The target is a DUF2690 domain-containing protein from the Rhizobium/Agrobacterium group: MRQVLALAIVAAMSSFAYAADWPPATDYLNGLEDCSASKQPGSCQYSRDVWVKEYGEAVKGEYQGQRNVAYCLSTGCHGAIRVNKMLGCAWRFVILESGHLSADSSDTSNLEYYCGPENVDKAERRAAEAQSRRMLKMLGI

The starting design is an 81-residue minibinder: QELSAAVREIIKAVRELFKRNDGSAEVYQQLKKEALAQGLSRAEYRYLIRALLRLMSSSGRRRPPPRRDDDDDFDRRRAAR

In silico complex, binder last:
């Protein structure tokens, strides 16, 4: 009666390599630079120093890590992180749809702003919604 | 059964509240409060959130001035400034 478990384990190893399916955290670091060119080098360096940890928390479904990752993707976190506003918006959908008990009304305001026209156009917003569905699957949701 | 009925009632309340208010924040707070009070499953809660997101997406109302608490989150995560 363990045949179902064995098949699920094999499928999980090939399809559900959860942390392995997420891009490595270092792919997001702005590779052109130390923070000496930043207008706020201290904040830039802090963001670089904590990014791997915050990204690891985000892909494990931790609320605060997800907020910090979304923020850095939308803003660049003072030059530490390569900007990707579509993906930053996608994380805002993930945050709300994850059902975090810690989530509050600031998460709806942030979605409206970072998925709004000052950050992404309508086609990019639709792509972010689609991307968020894939990300939720990867989180096991 | 009560799960379906509860979800339907909350969706109706969310639609009515959304009609009366410009702010998705207030609707979210009420949705979360009611979902916890009714003991909805995580899947039911996500369904309600998706319904709210569809309403926010189809609304023609003006976007309010930005409210971005996230500018403070990294600082609260022990950023030294």

The site has two parts. The binder's second and third helices lie against the target's stretch from Phe93 to Glu112, while its long, charged tail reaches toward the target's Tyr46, Arg67 and Cys77. All structures and binding outcomes here come from computation, not from measurement. Edits always refer to the binder, and each mutant is compared with the baseline, the best design so far.

## Helix 2 and the tail loop

What do Y28S and D70L do together? They bring a large predicted loss. In the baseline, the binder's Tyr28 lies against the target's Leu96, Ala103, Asp104 and Thr108, and its Asp70 hydrogen-bonds to the target's Asn110. Serine probably covers too little of that patch, and leucine has no side-chain hydrogen bonding. The mutant has no reliable docked structure and is dropped.

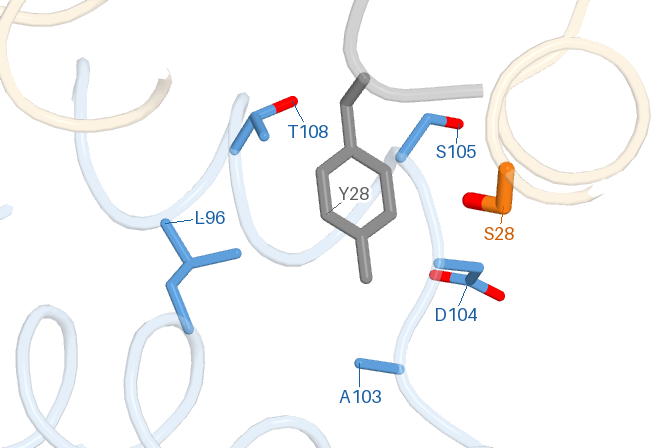
Y28S overlaid on the earlier pose near the target's Leu96, Ala103 and Thr108, with the old side chain gray, the new one orange and target residues blue. Each close-up shows one of several predicted models, with close polar atoms joined by dashes; a bond that most other predictions lack is treated as absent in the text.

## Neighboring turns of helix 2

How do A25Y and Q29T fare? The pair ranks worse and is set aside. Position 25 moves from the target's Ser105 to Thr108 and Glu112, while Thr29 loses glutamine's hydrogen bond to Ser105. The pose shifts, adding bonds to the target's backbone but breaking the one from the binder's Ser24 to Glu112. The bulky tyrosine may be displacing the helix.

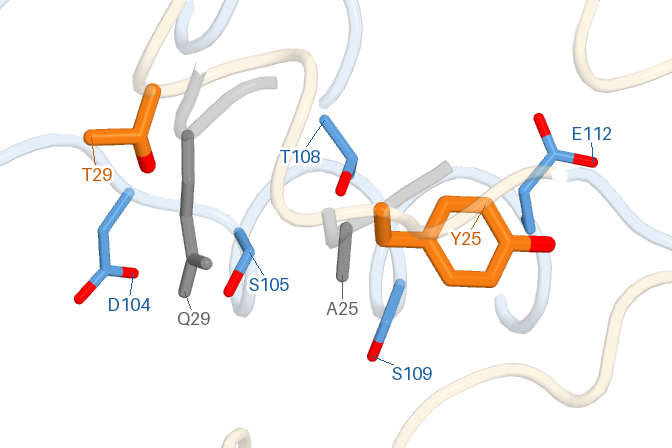
A25Y and Q29T beside the target's Ser105, Thr108 and Glu112.

## Helices 3 and 4

What follows from Y45R with R77D? Predicted binding falls steeply, so neither stays. The binder's Tyr45 rests on the target's Gly99, and its Arg77 on the target's Gln64. A flexible cation may cover glycine less well than a flat ring does, but the model cannot place this mutant with confidence.

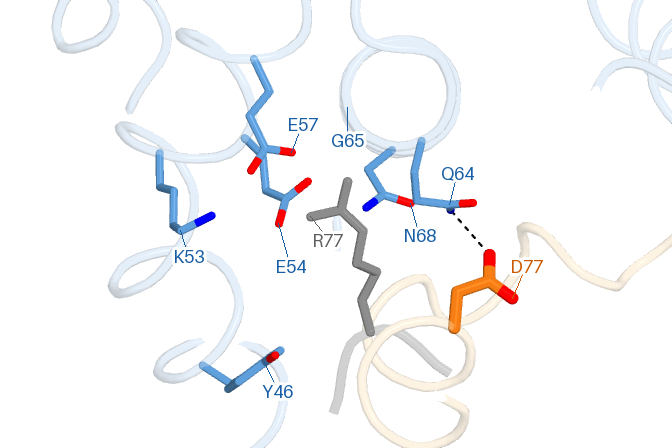
R77D near the target's Tyr46, Glu57 and Gln64.

## Arginines to aromatics

Where do R46F and R78W leave the design? It ranks far worse, and the baseline stands. The binder's Arg46 hydrogen-bonds to the backbone of the target's Glu97 and touches Ile141, and phenylalanine cannot donate such a bond. The binder's Arg78 bonds to the target's Tyr46 through its own backbone, which tryptophan could in principle preserve. No dependable pose separates the two effects.

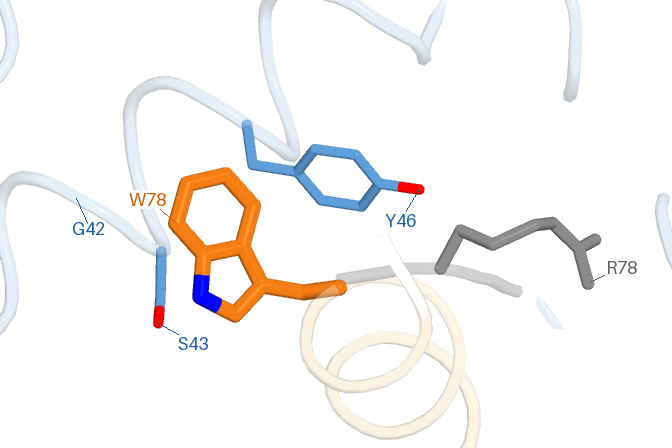
R78W beside the target's Gly42, Ser43 and Tyr46.

## Rings in the tail

What about D69F with F74Y? The ranking is about the same, and neither is kept. Position 69 trades the target's Ser106 for Tyr113 and Tyr114. Position 74 stays against the target's Asn68, Cys72 and Cys77, adding Tyr71 and a hydrogen bond to Ser47 but leaving Tyr46 and Val50. The gains and losses may simply cancel.

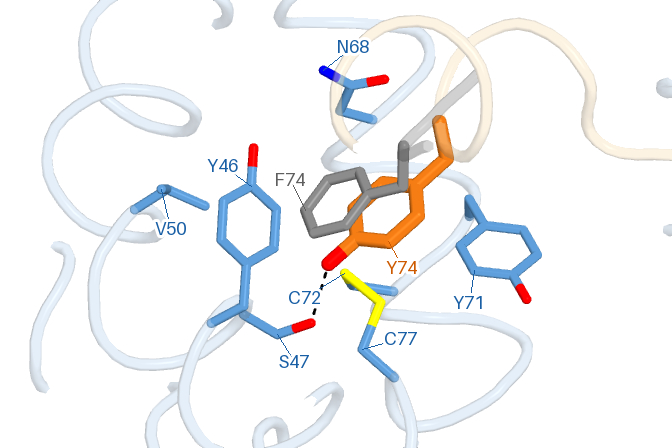
F74Y among the target's Ser47, Asn68, Tyr71 and Cys77.

## An amide and a methionine

How does the design respond to Y28N and A79M? The result is a large predicted loss, with no trustworthy pose, and both are discarded. Asparagine probably offers too little surface to the target's Leu96 and Ala103. Methionine also adds bulk where the binder's Ala79 meets the target's Tyr46, so the blame may be shared.

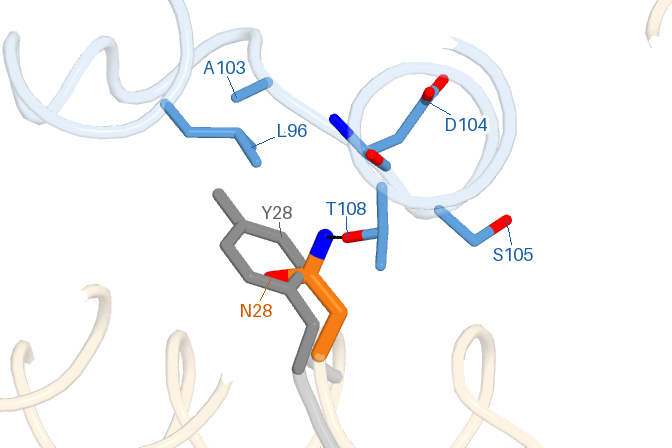
Y28N near the target's Leu96, Ala103 and Thr108.

## Helix 3 and two tail positions

What comes of R46S, R68N and A79L? This mutant ranks worse and goes no further. Serine is likely too short to reach the target's Glu97 backbone as the binder's Arg46 does. The binder's Arg68 only grazes the target's Tyr113, and leucine enlarges position 79 beside the target's Tyr46. The new docking is too uncertain to interpret.

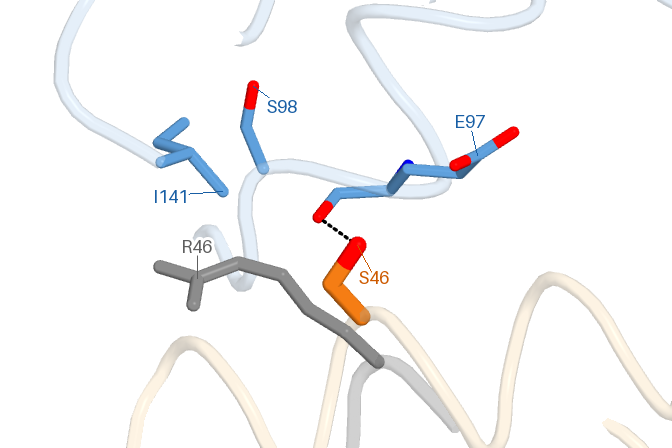
R46S near the target's Glu97, Ser98 and Ile141.

## A larger ring at 28

What happens with Y28W, R67S and R77T? They give a predicted loss and are not adopted. Trp28 keeps tyrosine's packing partners and adds the target's Ser105, but the shortened residues at binder positions 67 and 77 let go of the target's Ser109 and Gln64. The pose also shifts, costing the salt bridge from the binder's Arg50 to the target's Glu97. Either the larger ring or the missing arginines could be responsible.

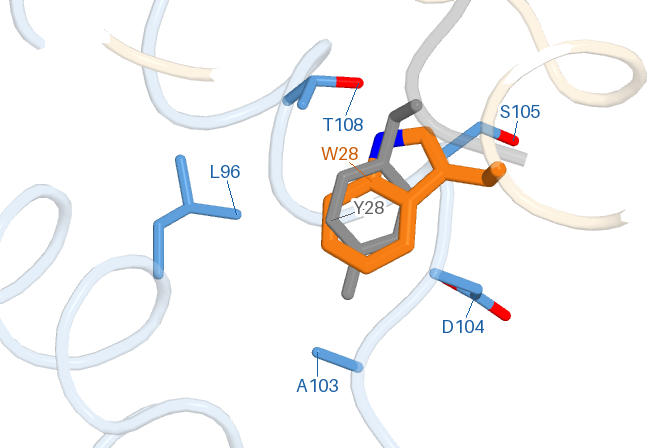
Y28W against the target's Leu96, Ala103, Ser105 and Thr108.

## Position 53 and tail charges

How do L53M, R63K and R81E compare with the baseline? They rank worse, and it stays in place. The binder's Leu53 sits against the target's Phe93, Glu97 and Leu111, while the two arginines make little or no contact. Flexible, unbranched methionine may fit that spot less well, though no convincing pose confirms it.

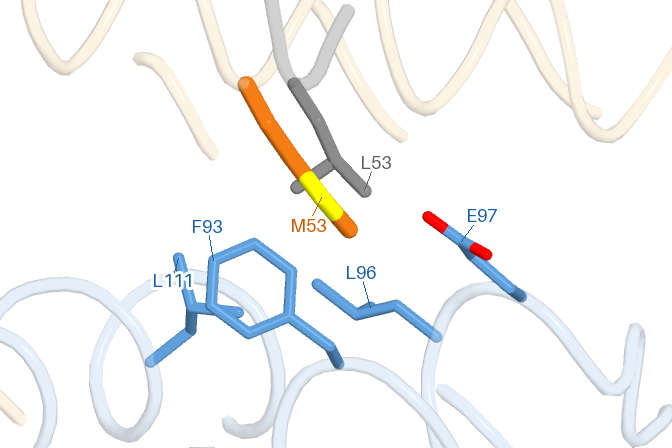
L53M near the target's Phe93, Leu96, Glu97 and Leu111.

## Moving acidic groups

What is the effect of R20E, Y28E and D69A? The predicted loss is large, and all are dropped. The binder's Arg20 has no stable target contact, and its Asp69 touches the target's Ser106. Glu28 would put a negative charge by the target's Leu96 and Asp104, a plausible mismatch, although the model settles on no clear pose.

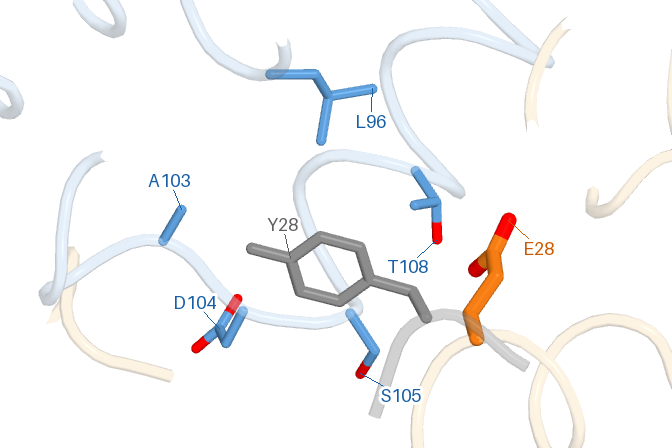
Y28E overlaid on the earlier pose near the target's Leu96, Asp104 and Thr108.

## Shorter side chains

Where do Q29T, R42Q and L53V land? They bring a predicted gain and become the new baseline. Val53 keeps the target's Phe93 and Glu97 and exchanges Leu111 for Leu96. Thr29 and Gln42 give up hydrogen bonds to the target's Ser105 and Ser98 backbone, while the binder's Arg50 gains one to the Glu97 backbone.

Smaller side chains may let the helices settle more comfortably, but no single edit can claim the credit. Q29T also appears in the poorer A25Y mutant, so its companions evidently matter.

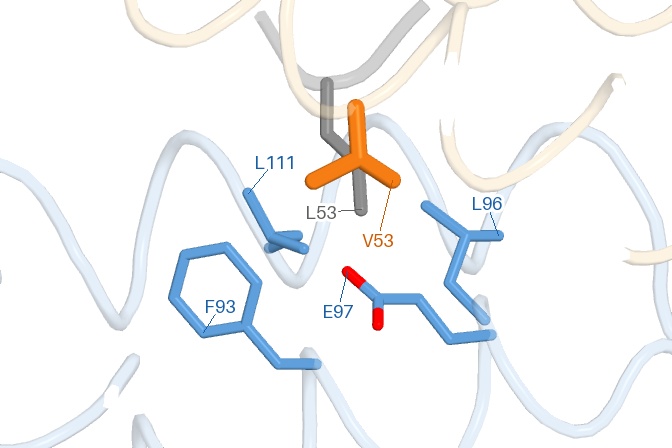
L53V among the target's Phe93, Leu96, Glu97 and Leu111.

## An arginine and two aspartates

What do R46N, D71A and D75M change? The design ranks worse, so they are left out. In the new baseline, the binder's Arg46 bonds to the target's Ser98 backbone, which asparagine only brushes. The binder's Asp71 forms salt bridges with the target's Arg67 and Arg92 and hydrogen bonds with Asn110 and Tyr114, whereas alanine merely touches Tyr71. The binder's Asp70 takes over some of these links and Met75 reaches the target's Tyr46, apparently without making up the difference.

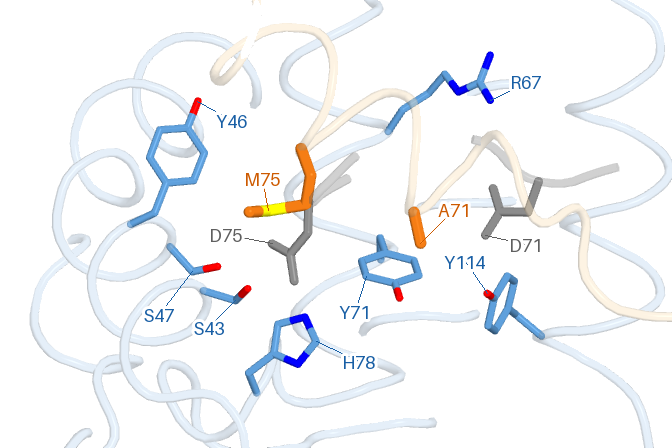
D75M and D71A near the target's Tyr46, Arg67, Tyr71 and Tyr114.

## Charges at 28 and 71

How do Y28R and D71E perform? They rank far worse and are rejected, with no credible pose. The baseline's Tyr28 now also hydrogen-bonds to the target's Ala103 backbone, and arginine probably cannot reproduce the ring's fit. Glu71 keeps its charge, but its extra length could disturb the pairing with the target's Arg67 and Arg92.

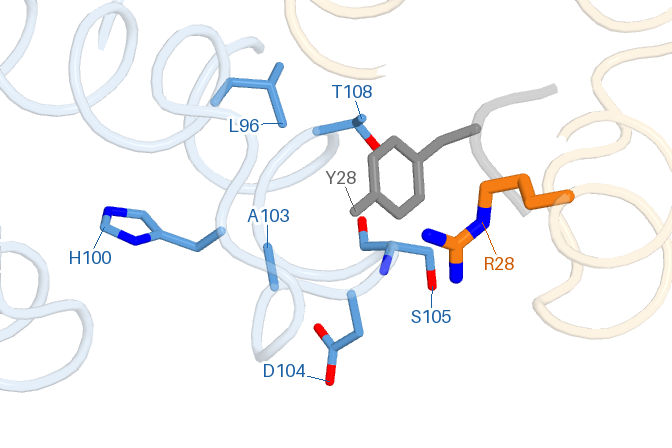
Y28R overlaid on the earlier pose near the target's Leu96, Ala103 and Asp104.

## A greasier tail

What results from P66L, D75L and R78Y? A predicted loss leaves the baseline unchanged. Leu66 keeps the target's Ser109 but loses Tyr113, Leu75 hardly reaches His78, and Tyr78 adds Gly42 to the existing Tyr46 contact. Losing proline's stiffness may cost more than the added nonpolar surface returns.

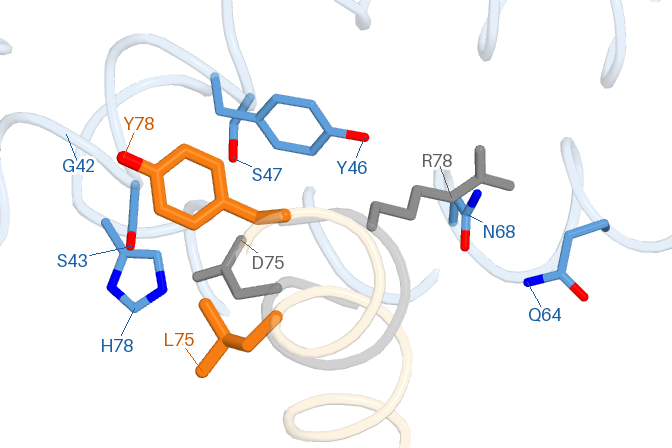
R78Y and D75L near the target's Gly42, Tyr46 and His78.

## Replacing two alanines

What do A25E and A79I deliver? Predicted binding holds about level, and they are not carried forward. Alanine at 25 makes only glancing contact, whereas glutamate lies against the target's Ser105 and hydrogen-bonds to Ser109. Position 79 has no lasting partner before or after. The new bond may only repay the cost of taking glutamate partly out of water.

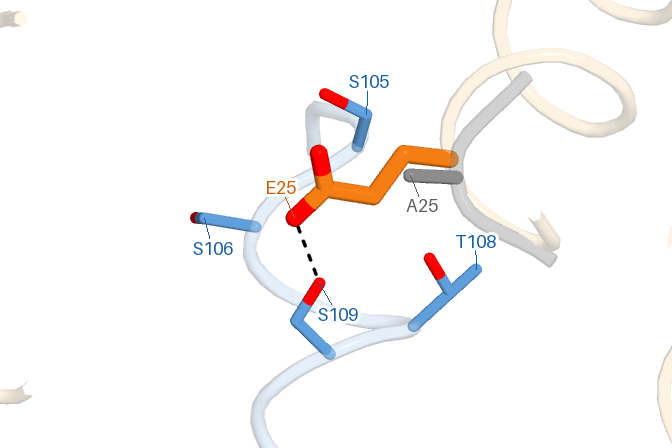
A25E beside the target's Ser105, Thr108 and Ser109.

## Leucines to methionines

What is the outcome of L17M with L31M? The mutant ranks better and takes over as the baseline. Neither position holds a steady target contact before or after, though the binder's Ile49 gains one with the target's Glu97. Repacking within the binder is a possible cause, but the contacts do not really explain the gain.

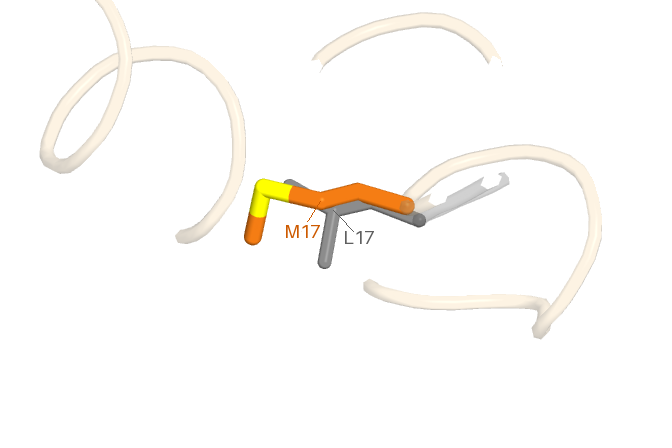
L17M, with no target residue close enough to be drawn.

## Helices 1 and 3 and the loop

What happens under R15M, E44D and G60A? The ranking barely moves, and the baseline is retained. None of these positions engages the target consistently in either form, which may explain the tolerance. Elsewhere, the binder's Phe74 picks up the target's Val50.

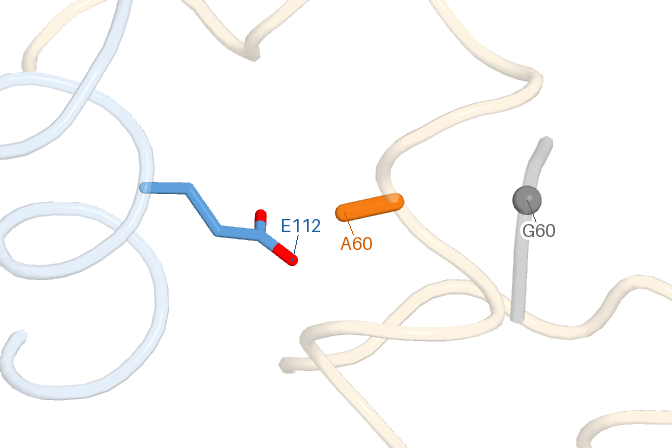
G60A near the target's Glu112, with the old binder overlaid on the new pose.

## Two conservative swaps

How do L36M and R76K turn out? There is no clear predicted change, and neither is kept. Met36 presses on the target's Leu101, which leucine only skims. Position 76 leaves the target's Gln64 to the binder's Arg77, and the new lysine sits near the target's like-charged Arg67. Repulsion may offset the improved packing.

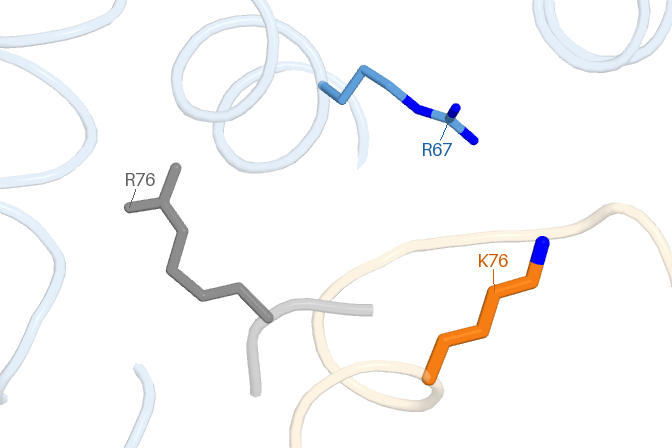
R76K near the target's Arg67, with the old binder overlaid on the new pose.

## What this target wants

The best design carries L17M, Q29T, L31M, R42Q and L53V. It ranks far better than the start and has a confidently predicted interface: QELSAAVREIIKAVREMFKRNDGSAEVYTQMKKEALAQGLSQAEYRYLIRALVRLMSSSGRRRPPPRRDDDDDFDRRRAAR

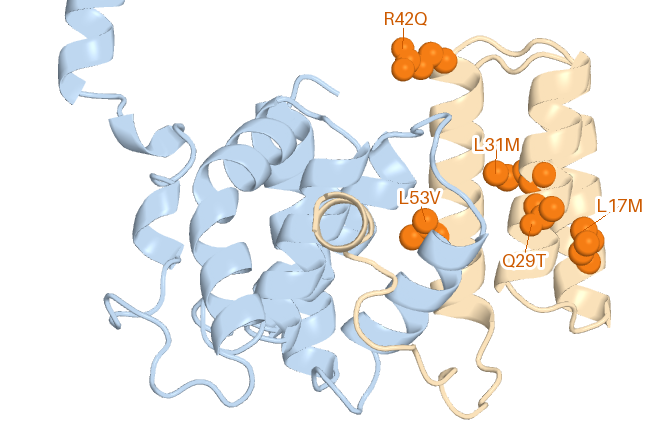
The whole final complex, with the target pale blue, the binder pale orange and side chains that differ from the start as orange spheres.

The predictions favor tyrosine at binder position 28, covering the target's Leu96 and Ala103 to Ser105, along with Thr108. Every mutant with a small polar or charged residue there ranks far worse, and the tryptophan mutant ranks worse, though each carries other edits. They likewise favor arginine at 46, long enough to bond to the target's backbone around Glu97 and Ser98.

Around these, the binder's Ser24 bonds to the target's Glu112, Lys32 reaches the Leu101 and Ala103 backbones, and Tyr45 covers Gly99. The binder's Ile49, Val53 and Met56 form a nonpolar face against the target's Phe93, Leu96 and Leu111, with compact, branched side chains apparently suited to position 53.

In the tail, the models favor an aspartate facing the target's Arg67 and Arg92, a role that Asp73 fills in the final design, and an aromatic ring at 74 by the target's Tyr71 and Cys77. They argue against removing Tyr28 or Arg46, and against adding bulk just to make contacts, since the mutants with extra nonpolar surface in the tail show no predicted gain.